Swapping side chains on a nanobody against a DUF4258 protein

The target was a DUF4258 domain-containing protein from the Patescibacteria group.

Target sequence: MIIVERKPEKILWTEHSKRKMRYYRLSEGKVLRVLRRPDRKEEGIAPKTIAVMQKSGTKKRPTEIWMMYQIKNEKLRKVIIISAWRYPGISPIGEKLPIPIDILEELSDLIN

Starting nanobody, numbered sequentially along the chain: QVQLVESGGGVVQPGRSLRLSCAASGFLFSLGTMGWYRQAPGKQRELVASILLYYGNTNYADSVKGRFTISRDNSKNTMYLQMNSLKPEDTAVYYCAKINRRPTGETYTYWGQGTQVTVSS

Co-folded model of the target and the binder:
Amino acid sequence: MIIVERKPEKILWTEHSKRKMRYYRLSEGKVLRVLRRPDRKEEGIAPKTIAVMQKSGTKKRPTEIWMMYQIKNEKLRKVIIISAWRYPGISPIGEKLPIPIDILEELSDLIN
Amino acid sequence: QVQLVESGGGVVQPGRSLRLSCAASGFLFSLGTMGWYRQAPGKQRELVASILLYYGNTNYADSVKGRFTISRDNSKNTMYLQMNSLKPEDTAVYYCAKINRRPTGETYTYWGQGTQVTVSS
């Protein structure tokens, strides 16, 4: 008897996301933890794009770890990691995402 | 391919107003860093005004602060420059610009064709 198991998520890492992860010193494991267990979830910068965050840092120096992903196919559980970054502080709820300008400039041509 | 098309230039008397438009395509407009630059004969191209389209923050050259207003309409993929109280020294070709960044991180600028503004004294 074959037991049907839930297929794992298919994670595709863009070259942009890998570069930002190196710059911000974010491991794949850390980014995936933010994806799976976010403290906050927001609509992303484009349709079918989602931004999620985990609190980080200390009470004295709070920070946030952000990542954005796009769901390519919900049935196949295929996810593309678009970007990731650290935000130095506490971003307010209800305002624009705290995305670094260099990320915005890189993504403006890449997301349709 | 990014395309930027300026319009709205012309010849006006000092003290009058003009509104420039930059119709943009080929990128996700709401994420752009864009601006207006100008170049007078014999001078270097200079920044007039810039806008971070995602956040809406603006910046102005001192020479135009209080007279010029940069704005955008995301639904029309269009950036504007409202130029009030025009002076002869505002005479120049005005260029729409978009700052791009390659996936490798290198920056470069797309330029429009330019639109002439002449303020005759």

Nothing here was measured; every structure and outcome is a computed prediction.

Trial 1. In terms of predicted binding, Leu31→Gln in the binder's CDR1 was a large step backward from the starting design. Leucine had rested against the target's Ile45, Leu107 and Ser108, whereas the glutamine variant could not be placed reliably. A polar amide was probably a poor match for this largely hydrophobic patch.

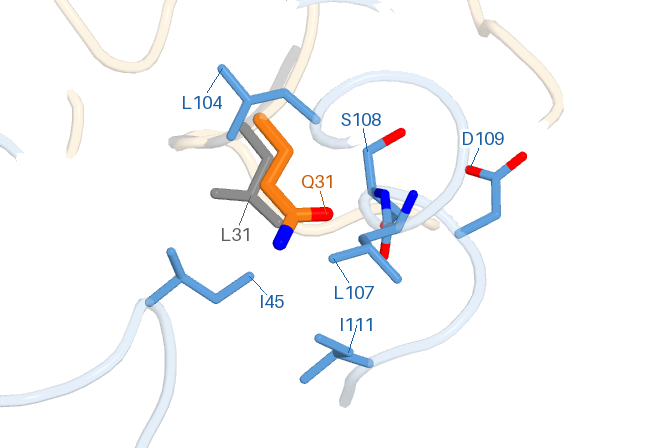
Leu31→Gln laid onto the earlier design's pose, with the old side chain gray, the new one orange, and target residues including Ile45, Leu107 and Ser108 blue. The close-ups each come from a single predicted structure, whose polar contacts are dashed; the text counts only contacts that most of the models share.

Trial 2. When Thr104→Arg was introduced into CDR3 of the incumbent, still the starting design, predicted binding declined. Threonine had only grazed the target's Arg19, and no dependable complex emerged after the swap. Repulsion between two arginines is one possible reason.

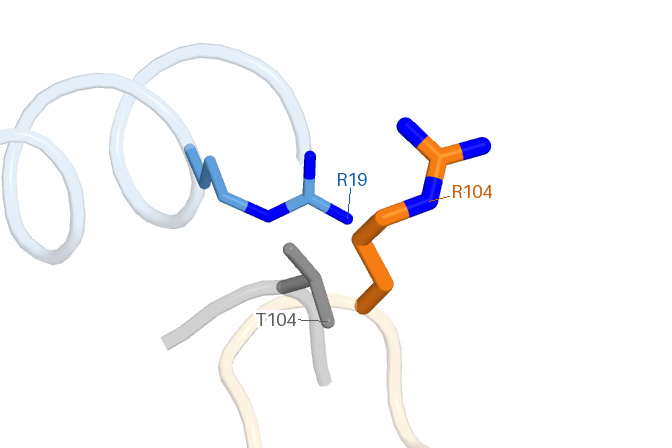
Thr104→Arg beside the target's Arg19.

Trial 3. After Leu31→Ile, the binder was predicted to hold the target more tightly than the incumbent did. Isoleucine kept the contacts with the target's Ile45, Leu107 and Ser108 and added its Leu104. Branching closer to the backbone apparently let an equally hydrophobic side chain fit the target's helix better. This variant became the incumbent.

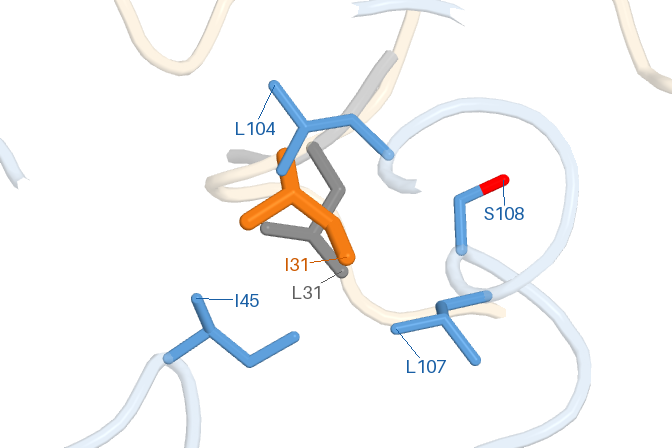
Leu31→Ile among the target's Ile45, Leu104, Leu107 and Ser108.

Trial 4. With Ile31→His, the binder was predicted to underperform the incumbent by a wide margin. Isoleucine's packing against the target's Ile45, Leu104, Leu107 and Ser108 gave way to an uncertain binding mode. As with glutamine, the likely problem was a polar group among oily neighbors, this time on a rigid ring.

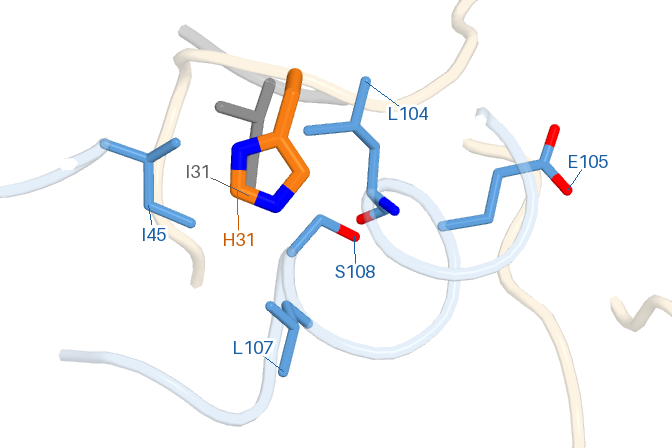
Ile31→His laid onto the earlier design's pose, near the target's Ile45, Leu104, Leu107 and Ser108.

Trial 5. The paired swaps Leu28→Phe in CDR1 and Arg101→Asn in CDR3 hurt predicted binding badly. Leu28 had touched the target's Ala46 and Ser108, sharing a backbone hydrogen bond with the latter. Arg101 had lain along the target's Asp102, Glu105 and Glu106, forming a salt bridge with Glu105. The variant had no trustworthy pose, and the bulkier ring, the lost charge or both could have been responsible.

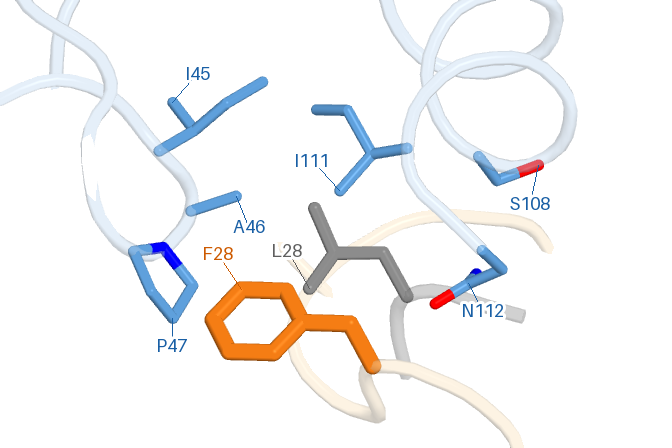
Leu28→Phe near the target's Ile45, Ala46, Ser108 and Ile111.

Trial 6. For modelled binding, Tyr55→Arg in CDR2 was a major setback relative to the incumbent. Tyrosine had packed against the target's Lys96 and Leu104 and hydrogen-bonded to the backbone of its Leu97 and Ile99. With arginine, the binder found no convincing position. Losing the ring and bringing a positive charge toward a lysine may both have counted against it.

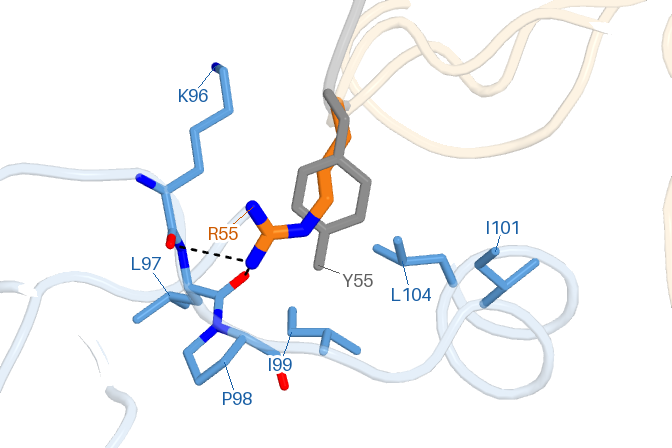
Tyr55→Arg with the target's Lys96, Leu97, Ile99 and Leu104.

Trial 7. When Gly105→Trp went into the incumbent's CDR3, predicted binding fell sharply. Glycine had scarcely reached the target's Arg19, while tryptophan leaned on the target's Tyr23 and Asp102. Nearby, the binder's Pro103 traded its backbone hydrogen bond to that arginine for simple packing. The large ring may have disturbed the loop at a cost its new contacts could not repay.

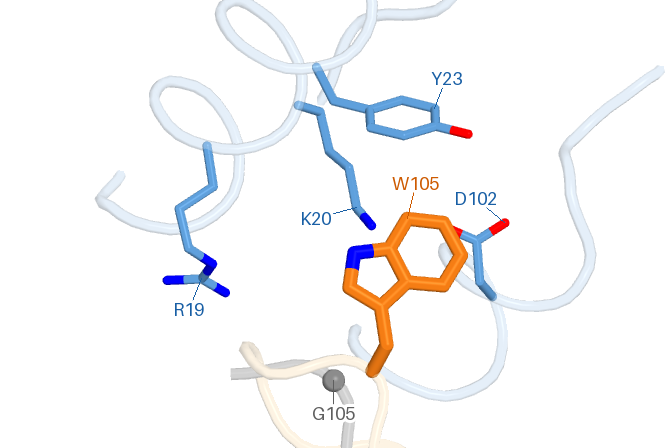
Gly105→Trp with the target's Arg19, Lys20, Tyr23 and Asp102.

Trial 8. After Pro103→Tyr in CDR3, the binder was expected to grip far more loosely than the incumbent. Tyrosine lay against the target's Arg19 but lacked proline's backbone hydrogen bond to it. The binder's Leu28 and Thr33 also lost their hydrogen bonds to the target's Ser108 and Glu105, respectively. New bonds, from the binder's Leu28 and Tyr108 to the target's Asn112 and Asp109, seemingly did not make up for this rearrangement.

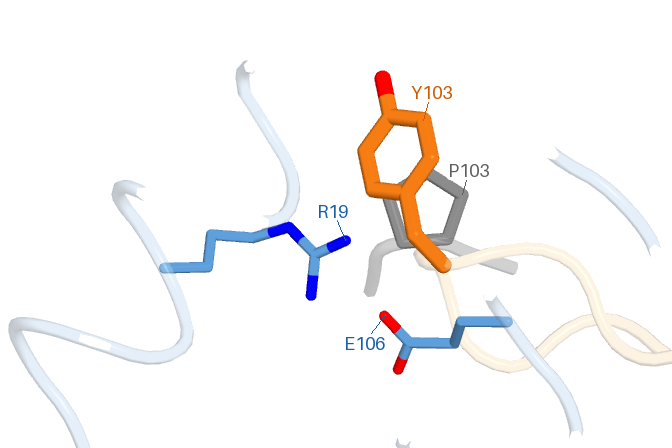
Pro103→Tyr beside the target's Arg19 and Glu106.

Trial 9. Together, Thr33→Ser in CDR1 and Pro103→Gly in CDR3 helped predicted binding. Serine preserved the hydrogen bond and packing with the target's Glu105, and glycine preserved the backbone bond to its Arg19. The binder's Asn100 gained packing against the target's Asp109. Smaller residues may have let the loops settle more comfortably, though neither swap could be credited alone. Both were carried forward.

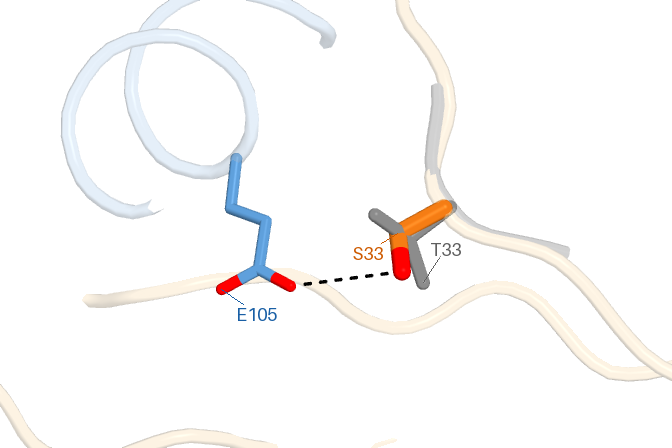
Thr33→Ser beside the target's Glu105.

Trial 10. In terms of computed binding, Ile31→Leu with Ser33→Thr was a long step back from the incumbent. Position 31 lost touch with the target's Leu104, while threonine engaged the target's Glu105 as serine had. The binder's Leu28 also came away from the target's Ile45, and the target's Asp109 lost packing from the binder's Asn100 and a hydrogen bond from its Tyr110. Two conservative swaps thus appeared to loosen contacts well beyond their own sites.

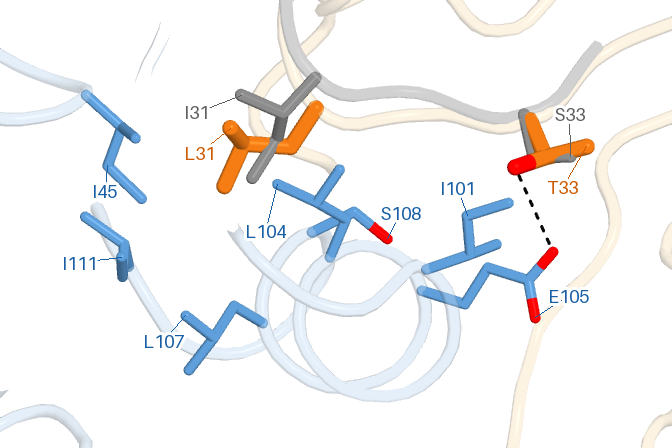
Ile31→Leu and Ser33→Thr with target residues including Ile45, Leu104, Glu105 and Leu107.

Trial 11. When Arg101→Asn and Arg102→His entered the incumbent's CDR3, predicted binding dropped steeply. Asparagine still touched the target's Glu105 and Glu106, but the salt bridge and the contact with its Asp102 were gone. Histidine, like the arginine before it, only brushed the target's Glu106. The binder's Asn100 and Tyr110 let go of the target's Asp109, although its Tyr108 gained a hydrogen bond there. Removing two positive charges opposite an acidic helix plausibly explained the drop.

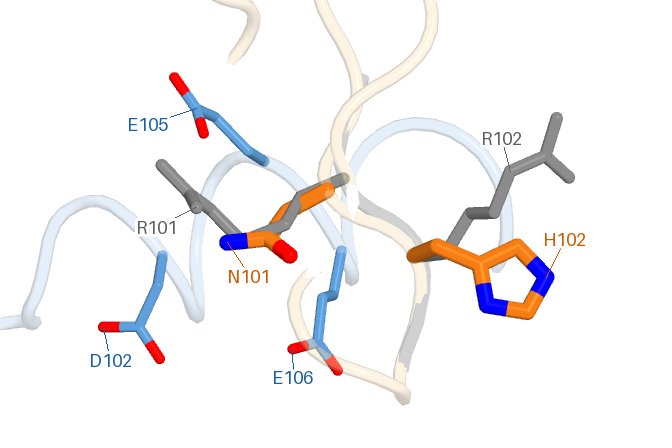
Arg101→Asn and Arg102→His with the target's Asp102, Glu105 and Glu106.

Trial 12. After Ile31→Thr and the CDR2 swap Tyr54→Ile, the modelled hold on the target was much looser than the incumbent's. Tyr54 had contacted the target's Ile45, Lys96, Leu97, Ile99 and Leu104 and hydrogen-bonded to the Leu97 backbone, while Ile31 had covered the adjoining patch. No reliable complex remained. Threonine is smaller and more polar than isoleucine, and isoleucine lacks tyrosine's ring and hydroxyl, so either swap could have done the damage.

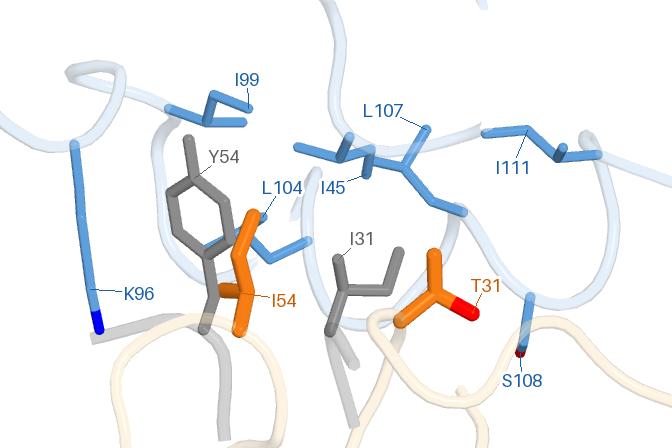
Tyr54→Ile and Ile31→Thr with target residues including Ile45, Lys96, Ile99, Leu104 and Leu107.

Trial 13. Assessed with Ile31→Val and Leu52→Tyr, the binder fell far short of the incumbent in the prediction. Leu52, in CDR2, had sat against the target's Ile101, and Ile31 against the hydrophobic patch around the target's Leu104. The variant's placement was too uncertain to assign contacts. Valine may have left a gap, or tyrosine may have crowded the helix.

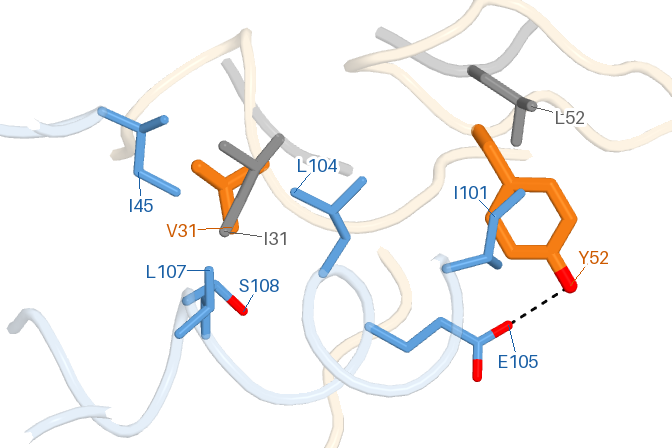
Ile31→Val and Leu52→Tyr with target residues including Ile45, Ile101, Leu104 and Leu107.

Trial 14. The Asn100→Ser swap in CDR3 helped predicted binding. Serine kept the hydrogen bond to the target's Asp109 without asparagine's packing, and the binder's Tyr110 lost its bond to the same aspartate. A compact hydroxyl is a reasonable partner for a carboxylate, but the contacts did not explain the gain. Ser100 joined the incumbent.

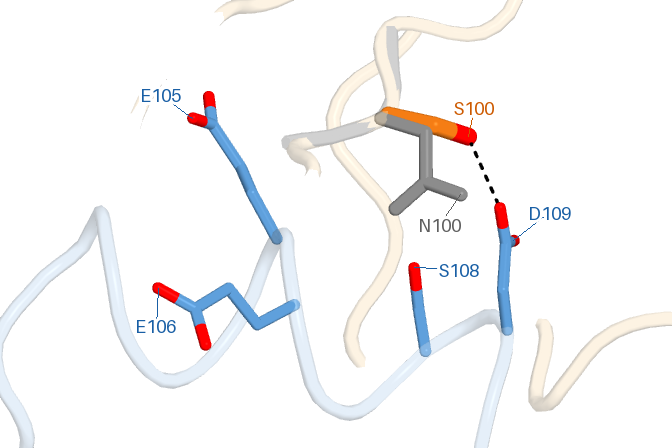
Asn100→Ser with the target's Glu105, Glu106, Ser108 and Asp109.

Trial 15. In predicted binding, Ile31→Leu on its own was a step backward from the incumbent. Leucine again reached the target's Ile45, Leu107 and Ser108 but missed its Leu104, and the binder's Leu28 lost contact with that same Ile45. This mirrored trial 3 and supported the idea that isoleucine's shape suited the site.

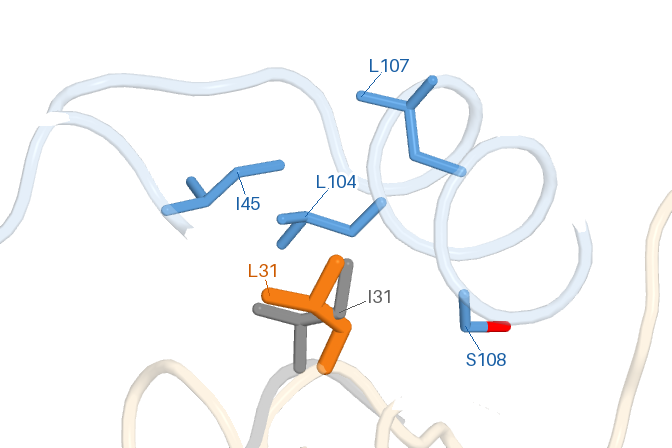
Ile31→Leu among the target's Ile45, Leu104, Leu107 and Ser108.

Trial 16. When Tyr54→Trp was introduced into the incumbent, predicted binding held steady. Tryptophan retained the packing with the target's Lys96, Leu97, Ile99 and Leu104, along with the Leu97 backbone hydrogen bond. It also reached the target's Ile45, while the binder's Leu28 picked up the target's Ala46. Another aromatic hydrogen-bond donor could apparently do the same job, but the extra contacts brought no clear advantage and tyrosine stayed.

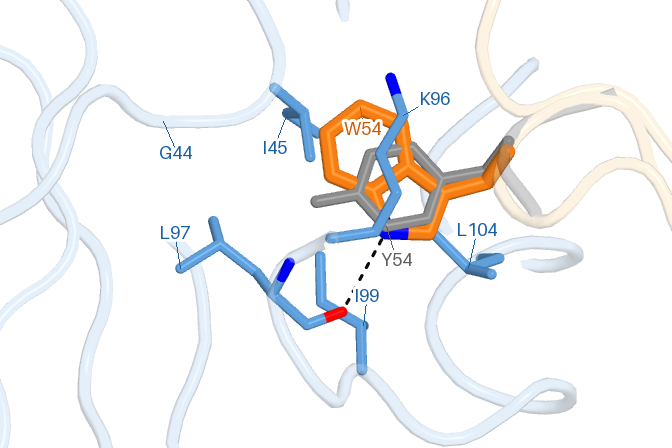
Tyr54→Trp with the target's Ile45, Lys96, Leu97, Ile99 and Leu104.

Trial 17. After Phe27→His in CDR1, the binder was predicted to hold on far more loosely than the incumbent. Both rings made only glancing contact with the target's Ser108 and Asp109, and the binder's Tyr110 even regained its hydrogen bond to that aspartate. The contacts did not account for the loss; perhaps phenylalanine helped support the shape of CDR1 itself.

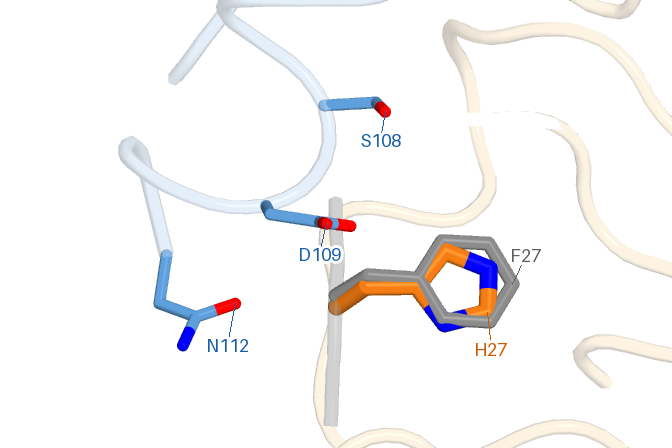
Phe27→His near the target's Ser108, Asp109 and Asn112.

The best design overall came from trial 14. It carried Leu31→Ile, Thr33→Ser, Asn100→Ser and Pro103→Gly, had a confidently modelled interface, and was predicted to bind far better than the starting nanobody.

Final sequence: QVQLVESGGGVVQPGRSLRLSCAASGFLFSIGSMGWYRQAPGKQRELVASILLYYGNTNYADSVKGRFTISRDNSKNTMYLQMNSLKPEDTAVYYCAKISRRGTGETYTYWGQGTQVTVSS

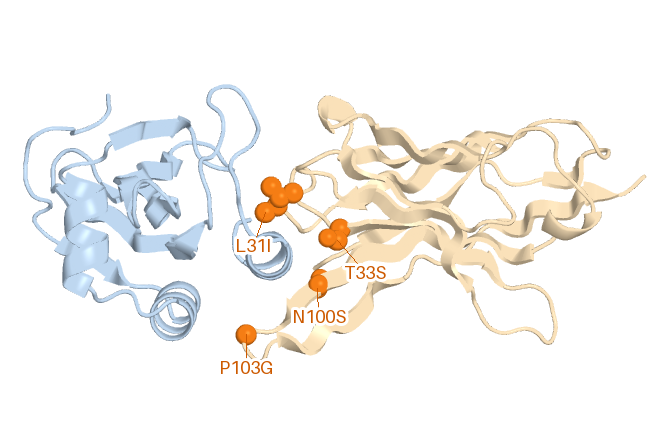
The whole final complex, with the target pale blue, the binder pale orange, and side chains that differ from the start as orange spheres.

Against this target, the predictions favor a well-fitted hydrophobic surface over Ile45 and the helix face formed by Ile101, Leu104 and Leu107. Isoleucine was the best residue tried at binder position 31, with the binder's Leu28 and Leu52 covering neighboring ground. At binder positions 54 and 55, they favor aromatic side chains that can hydrogen-bond to the target's loop backbone at Leu97 and Ile99: tyrosine or tryptophan at 54, and tyrosine at 55.

Along the acidic side of the helix, the predictions favor positive charges and small hydrogen-bond donors. The binder's Arg101 and Ser33 met the target's Glu105, while the binder's Lys98, Ser100 and Tyr108 met the target's Asp109. Binder position 103 bonded to the target's Arg19 through its backbone, so glycine was enough there.

The predictions argue against polar residues at binder position 31, arginine at 55 or 104, large aromatics at 103 or 105, histidine at 27, and removing the charges at 101 and 102 together. They favor modest changes of shape that keep the central packing and salt bridges intact.